# Shaping a minibinder against a bacteriocin immunity protein

The target is a bacteriocin immunity protein from Eubacteriales, or possibly one domain of it. Its binding site is mostly helical, with a few loops, and mixes hydrophobic and charged side chains.

Target sequence: MNNSTWKSDPRLHAMDASKIALLASFADELASTPENERMRAFLNLNQKLQKESISFSADEKELLFDVLCESLSPPERQKAEMIRRLAGRLR

The binder is a 64-residue miniprotein with three helices.

Starting binder: SEEEREEFIEELEKKLEKAKSFEEIASIVEEPIYFGDDEEDEEEKEELRARLLIIMLILLNGVQ

Backbone model:
């Protein structure tokens, strides 16, 4: 259960539970998907969000970023910060 | 080492600046990080990669 601590973080209780459950199921799917298939699975999940018109507010993105990054190692955290910077650029 | 991390960060930043599609960005994000801890379980590494992809999914949702 230690690998899923972000999924039970009490800060997520402020968000829509169905969106949290969806993200948790996506994470489980990606973690169990073989490396050679993971990109296709990821792109499919992204399209699923678009088809269902699921989006995240700026406050939700900030909250999720903090929760998801909390236990990352320094290089992983740096990669996550670069993704955030890129997202700001591409808006 | 810290020098290797700084070089990795610089190369990662250059790759991300040149990426032109969501697929290219996701490929760069998925790239494994091979320095740091030596004794990681492969399942922990896979979970961490999945988490980074979830971060990307959230932050870049709606970007095409």
């Amino acid at each position: 259960m230690n690998n899923s601590t972000w999924k039970s973080d009490p800060r997520l209780h402020a968000m829509d539970a169905s969106k949290i459950a969806l993200l948790a199921s996506f994470a489980d799917e990606l973690a169990s998907t073989p490396e050679n298939e993971r990109m296709r699975a990821f792109l499919n999940l992204n399209q699923k969000l678009q088809k269902e018109s699921i989006s995240f507010s700026a406050d939700e993105k900030e909250l999720l970023f903090d929760v998801l990054c909390e236990s990352l190692s320094p290089p992983e955290r740096q990669k996550a910060e670069m993704i955030r910077r890129l997202a700001g650029r591409l808006r | 080492s810290e020098e290797e991390r700084e070089e990795f960060i610089e190369e990662l930043e250059k790759k991300l600046e040149k990426a032109k599609s969501f697929e290219e960005i996701a490929s760069i994000v998925e790239e494994p990080i091979y320095f740091g801890d030596d004794e990681e379980d492969e399942e922990e590494k896979e979970e961490l990669r999945a988490r980074l992809l979830i971060i990307m999914l959230i932050l870049l949702n709606g970007v095409q």

Every complex here is a computed model, and every binding outcome is a prediction rather than a measurement. Each variant mutates the binder and is compared with its parent, the best design up to that point.

## The faces of helices 2 and 3

What happens when helix 3 takes Met56→Gln and Leu57→Met? The predicted effect is positive, and this variant becomes the parent. Gln56 keeps the old contacts with target Phe42 and Ile83. Met57 holds target Phe26, Phe42, Asn46 and Leu49, and adds Leu45. Flexible methionine may fit this largely hydrophobic pocket better, though either mutation could be responsible.

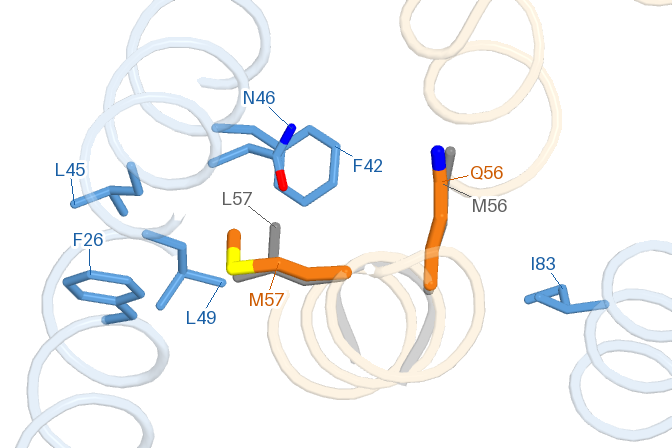
Met56→Gln and Leu57→Met near target Phe26, Phe42, Leu45 and Ile83, with old side chains gray, new ones orange and target residues blue. Throughout, dashed lines are the polar contacts of just the one model drawn; some don't hold up in repeat predictions, and the text doesn't count them.

How do Ile9→Gln in helix 1 and Glu30→Lys in helix 2 fare? The variant ranks lower. Gln9 gives up a faint touch on target Gln78 and Met82. Lys30 loses the salt bridge to target Arg38, and placing like charges together is a plausible cost.

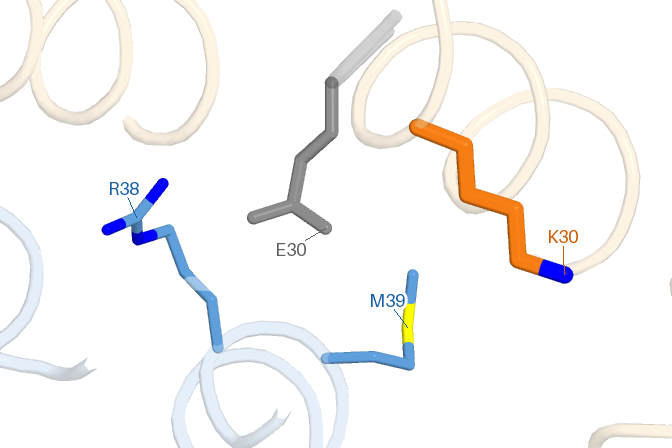
Glu30→Lys with target Arg38 and Met39.

What about Ala26→Asn and Glu31→Asp, both in helix 2? Predicted affinity is lower. Asp31 preserves a backbone hydrogen bond to target Lys79. Ala26 lies against target Met39 and Phe42, but Asn26 keeps only Phe42, suggesting that a larger, polar group suits this spot poorly.

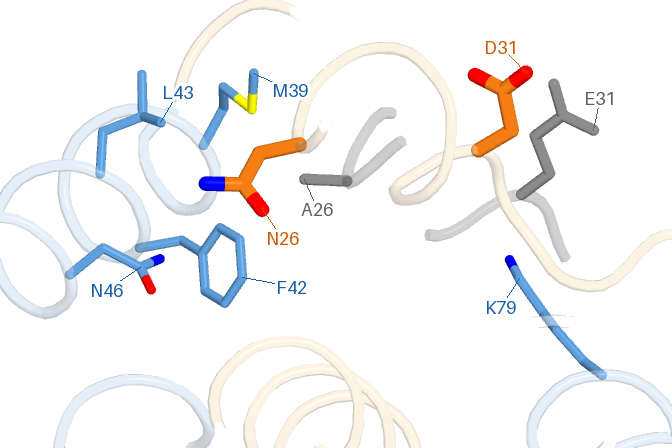
Ala26→Asn and Glu31→Asp with target Met39, Phe42 and Lys79.

And Glu23→Leu in helix 2 with Gln56→Ile? This is a poorer predicted binder. Leu23 retains target Leu43 but loses Met39, while Ile56 meets target Phe42 and Ile83 just as glutamine does. The added hydrophobicity brings neither position a new partner.

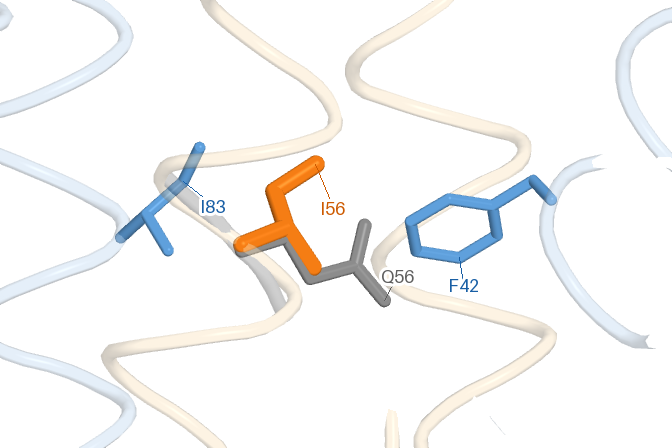
Gln56→Ile with target Phe42 and Ile83.

## Around binder position 58

What follows from Arg49→His and Ile58→Asp in helix 3? The variant ranks far lower, and the model cannot place it reliably. In the parent, Arg49 sits near the like charge of target Arg38, and Ile58 nestles among target Leu23, Phe56, Lys61 and Leu64. Burying a carboxylate in that mostly oily pocket is probably costly.

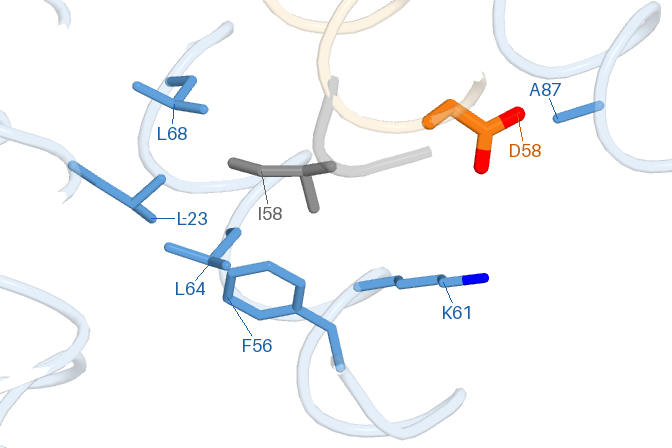
Ile58→Asp, overlaid on the parent's pose, with target Leu23, Phe56, Lys61 and Leu64.

What of Ile58→Lys, paired with Glu40→Lys in a loop? The predicted effect is strongly negative, again with an uncertain binding mode. Lys40 could in principle relieve repulsion from target Glu76. Both variants, however, put a charge at binder position 58, which suggests that its pocket accepts neither sign.

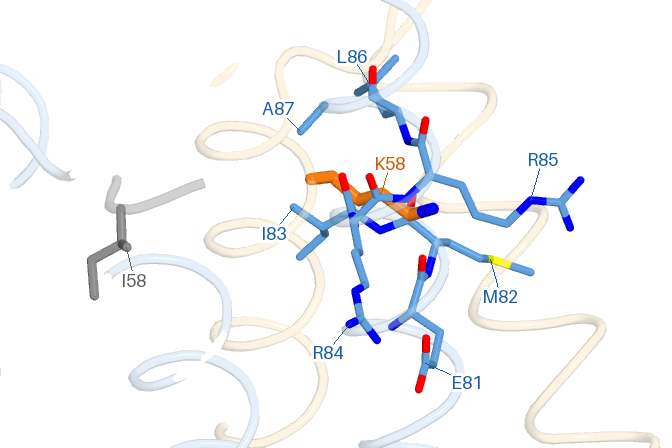
Ile58→Lys, overlaid on the parent's pose, with target Ile83, Arg84 and Ala87.

## Helix 2 and the ends of helix 3

Where do Ile25→Arg in helix 2 and Glu47→Lys in helix 3 lead? Predicted affinity is much higher, and both are carried forward. Position 25 trades target Leu86 for Leu90, which arginine's long hydrocarbon stem can lie against. Lys47 has no lasting partner, where glutamate only grazed target Asn3, Ser4 and Ala31.

Helix 1 also changes its grip. Binder Leu12 and Leu16 let go of target Met82, while binder Arg5 meets Gln78, Phe8 meets Met82 and Glu6 forms a salt bridge with Arg85. This rearrangement may matter more than either new side chain's own contacts.

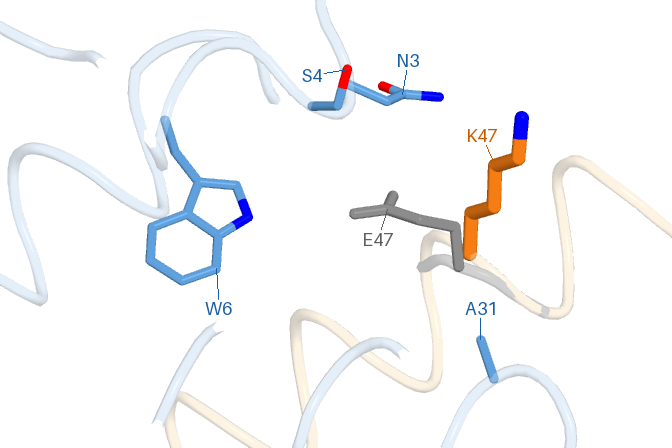
Glu47→Lys with target Asn3, Ser4, Trp6 and Ala31.

What comes of Ile33→Val at the end of helix 2 and Phe35→Leu in the next loop? The result is a much poorer predicted binder. Val33 loses target Ile83 and the backbone hydrogen bond to Lys79, resting against Pro75 and Lys79 instead. Leu35 moves from a light touch on target Lys79 and Met82 to Pro75 and Glu76. The smaller pair seems to seat this segment differently.

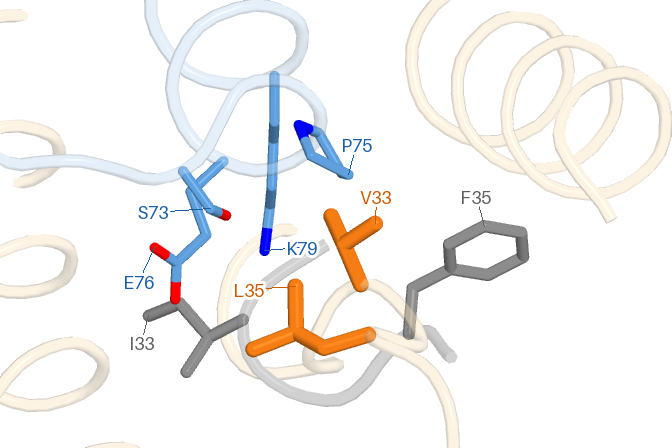
Ile33→Val and Phe35→Leu with target Pro75, Glu76 and Lys79, the old binder overlaid on the new pose.

Suppose two positions revert, through Arg25→Ile and Met57→Leu? The variant ranks far lower. Ile25 returns from target Leu90 to Leu86, and Leu57 loses target Leu45. The newly gained contacts of binder Arg5, Glu6 and Phe8 vanish too, hinting that Arg25 helps position helix 1, although it is not changed alone.

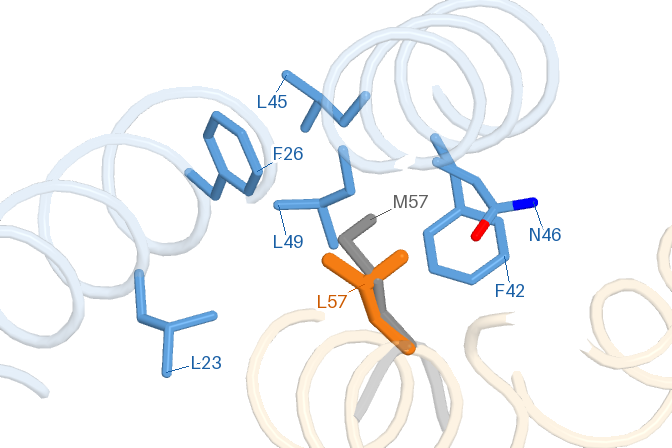
Met57→Leu with target Phe26, Phe42, Leu45 and Leu49.

How does the binder's C-terminal end respond to Leu59→Phe and Val63→Phe? Predicted affinity falls sharply. Phe59 keeps target Phe65, Ile83 and Arg84 and adds Lys61 and Ala87, while Phe63 adds Ala87 to Leu90. Yet binder Phe8 and Ile9 lose contacts, so the rings may gain local packing by displacing the rest of the binder.

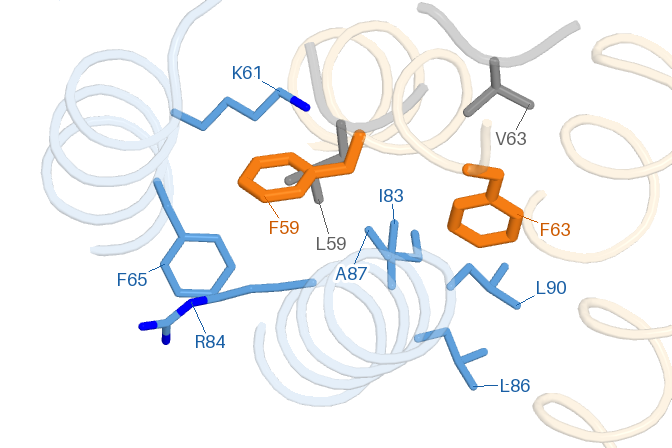
Leu59→Phe and Val63→Phe with target Phe65, Ile83, Ala87 and Leu90.

What do Ala26→Leu and Ile33→Gln do to helix 2? The predicted effect is strongly negative, and no dependable complex emerges. In the parent, Ala26 touches target Met39 and Ile33 touches Ile83. Leucine may crowd the first site, as asparagine may have, and glutamine may be too polar for the second.

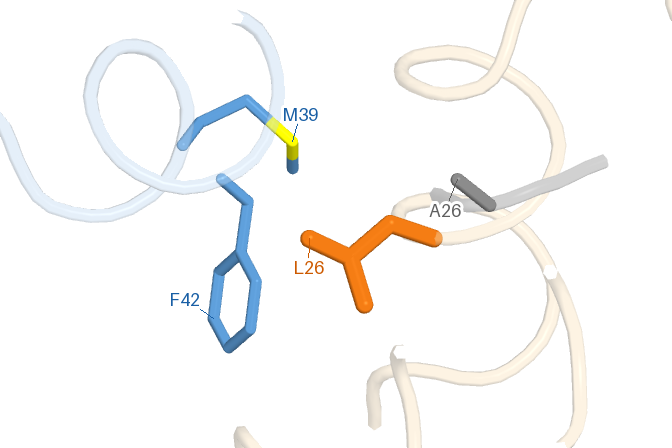
Ala26→Leu with target Met39 and Phe42.

## Along helices 3 and 1

How do Arg51→Asn and Ile58→Tyr compare with the parent? They rank far lower, with no trustworthy placement. Arg51 normally lies along target Leu68 and Leu72 and hydrogen-bonds to Ser71 and the Leu68 backbone, a span probably beyond asparagine. Tyrosine may be too bulky and polar for the pocket by target Leu23 and Leu64.

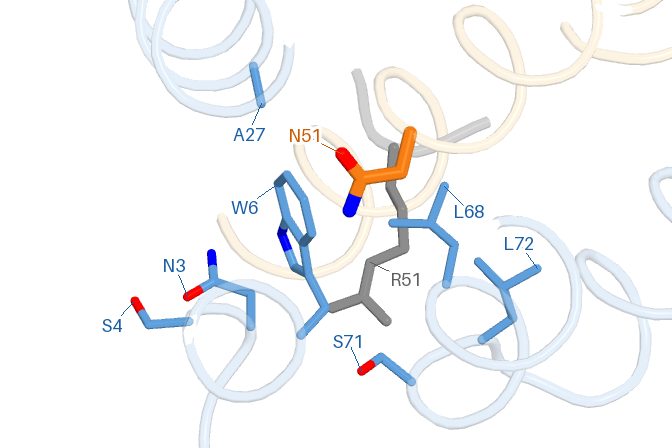
Arg51→Asn with target Trp6, Leu68, Ser71 and Leu72.

What about Val29→Ile in helix 2 with Met57→Val? This variant is a poorer predicted binder. Ile29 extends from target Leu86 to Ala87 and Leu90, but Val57 loses target Asn46 and Leu49. Short, branched valine likely underfills its pocket, and it also favors helices less than methionine does.

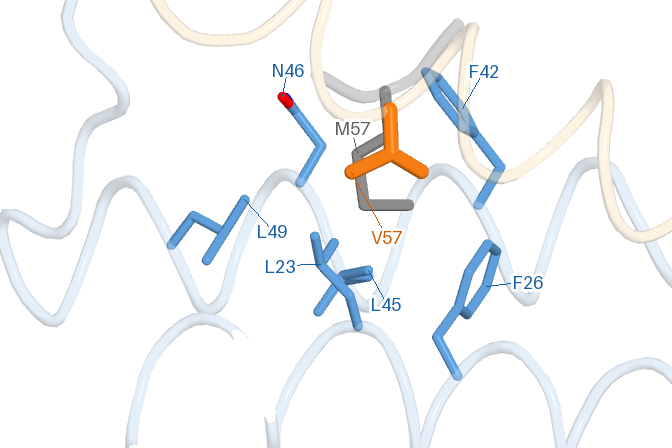
Met57→Val with target Phe42, Leu45, Asn46 and Leu49.

How does helix 1 take Ile9→Met and Glu13→Ile? Predicted affinity is much lower. Position 9 shifts from target Met82, Arg85 and Leu86 to Gln78, Lys79 and Met82. Ile13 exchanges salt bridges with target Arg85 and Arg89 for contact with Met82, and binder Glu6 loses Arg85 too. Those arginines appear to need acidic partners.

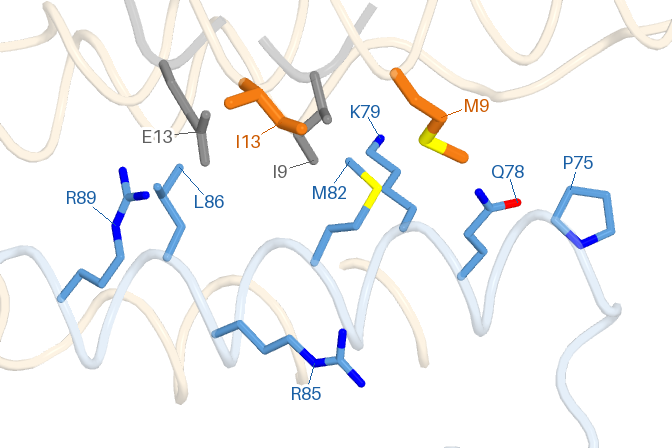
Ile9→Met and Glu13→Ile with target Gln78, Met82, Arg85 and Arg89.

And Glu6→Arg in helix 1 with Ile55→Leu in helix 3? The variant ranks far lower. Leu55 touches target Phe65 and Leu68, as isoleucine does. Arg6 loses the salt bridge to target Arg85 and finds no replacement, making charge reversal the likelier cause.

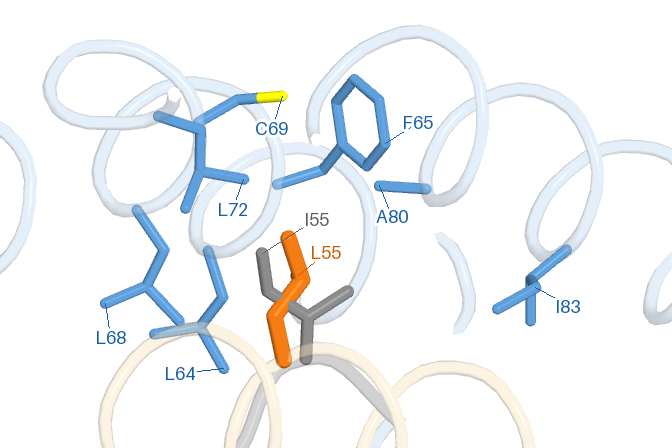
Ile55→Leu with target Phe65 and Leu68.

What if Arg51→Asn comes with Gln56→Ser? The predicted effect is again strongly negative. Asn51 hydrogen-bonds to target Trp6 and still touches Leu68, but loses Leu72 and the hydrogen bonds to Ser71 and Leu68. Ser56 leaves target Phe42 and only brushes Ile83. Both replacements look too short.

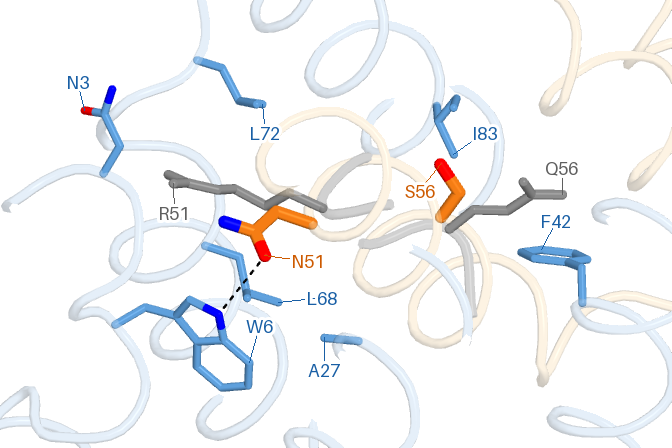
Arg51→Asn and Gln56→Ser with target Trp6, Phe42, Leu68 and Ile83.

## Around binder positions 32 and 60

What does Val29→Ile do alongside Pro32→Asn in helix 2? The variant is a better predicted binder and becomes the parent. Ile29 adds target Ile83 to Leu86. Asn32 gives up proline's contacts with target Met82, Ile83 and Leu86, while binder Glu23 gains a salt bridge to target Arg40. Removing proline may let the helix settle more favorably. Ile29 also appeared in a lower-ranking variant, so its own contribution remains uncertain.

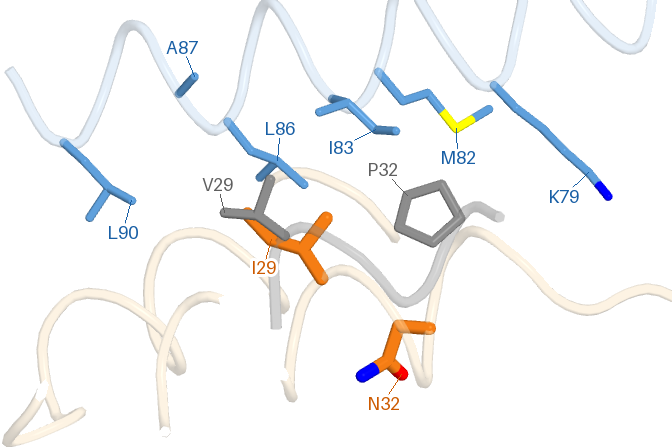
Val29→Ile and Pro32→Asn with target Met82, Ile83 and Leu86.

What follows from Asn32→Val with Ala50→Ile in helix 3? Predicted affinity is essentially unchanged, and the parent stays. Val32 picks up target Lys79, Met82 and Ile83, and Ile50 adds Ala31 and Arg38 to Leu30. Binder Ile33 meanwhile loses side-chain packing with target Lys79 and Met82, so the gains may be offset.

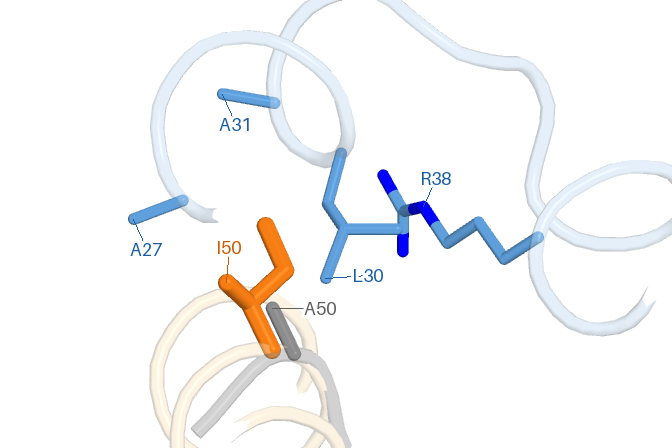
Ala50→Ile with target Leu30, Ala31 and Arg38.

How do Met57→Leu and Leu60→Lys in helix 3 fare? The variant ranks far lower. Leu57 keeps all of methionine's partners, including target Leu45, and adds Leu49, so lost contacts there cannot explain the drop. Lys60 leaves target Ala87 for Leu90 and Arg91, where like charges may repel.

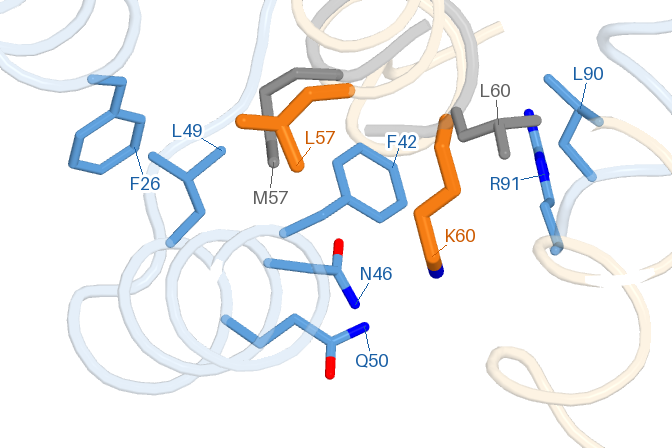
Met57→Leu and Leu60→Lys with target Phe42, Leu49, Leu90 and Arg91.

## The whole interface

The best design carries Ile25→Arg, Val29→Ile, Pro32→Asn, Glu47→Lys, Met56→Gln and Leu57→Met. It ranks far higher than the start, and its interface is modeled with confidence.

Final binder: SEEEREEFIEELEKKLEKAKSFEERASIIEENIYFGDDEEDEEEKEKLRARLLIIQMILLNGVQ

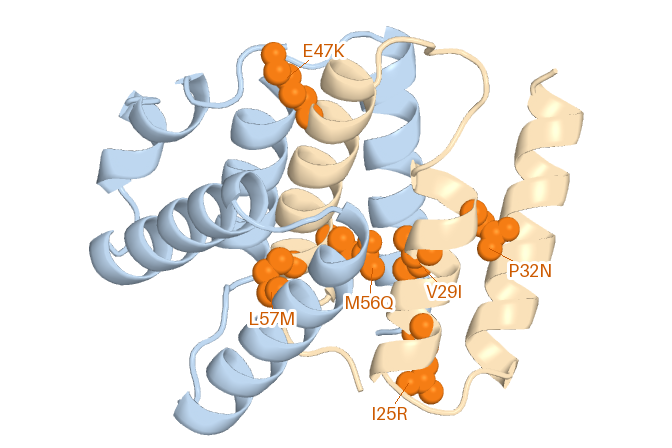
The final complex, with the target pale blue, the binder pale orange and side chains that differ from the start as orange spheres.

Because the mutations come in pairs, preferences at single positions are inferences. The predictions favor a closely fitted, largely hydrophobic helix 3: Ile55 against target Phe65 and Leu68, Met57 against Phe26 and Phe42, Ile58 against Leu23 and Leu64, and Leu59 and Leu60 by Ile83 and Ala87. They also favor long polar side chains beside it, with Gln56 reaching target Phe42 and Arg51 hydrogen-bonding around Leu68 and Ser71.

On helix 2, they favor a small Ala26 against target Met39 and Phe42, Arg25 along Leu90, and isoleucines at 29 and 33 over Ile83 and Leu86. On helix 1, they favor acidic Glu6 and Glu13 facing target Arg85 and Arg89, with Ile9 against Met82.

The models argue against charge or an aromatic ring at binder position 58, added bulk at 26, 59 and 63, shortening 33, 51, 56 or 57, and positive charges facing the target's arginines. They reward matching shape and charge, whereas extra contacts alone do not reliably raise predicted affinity.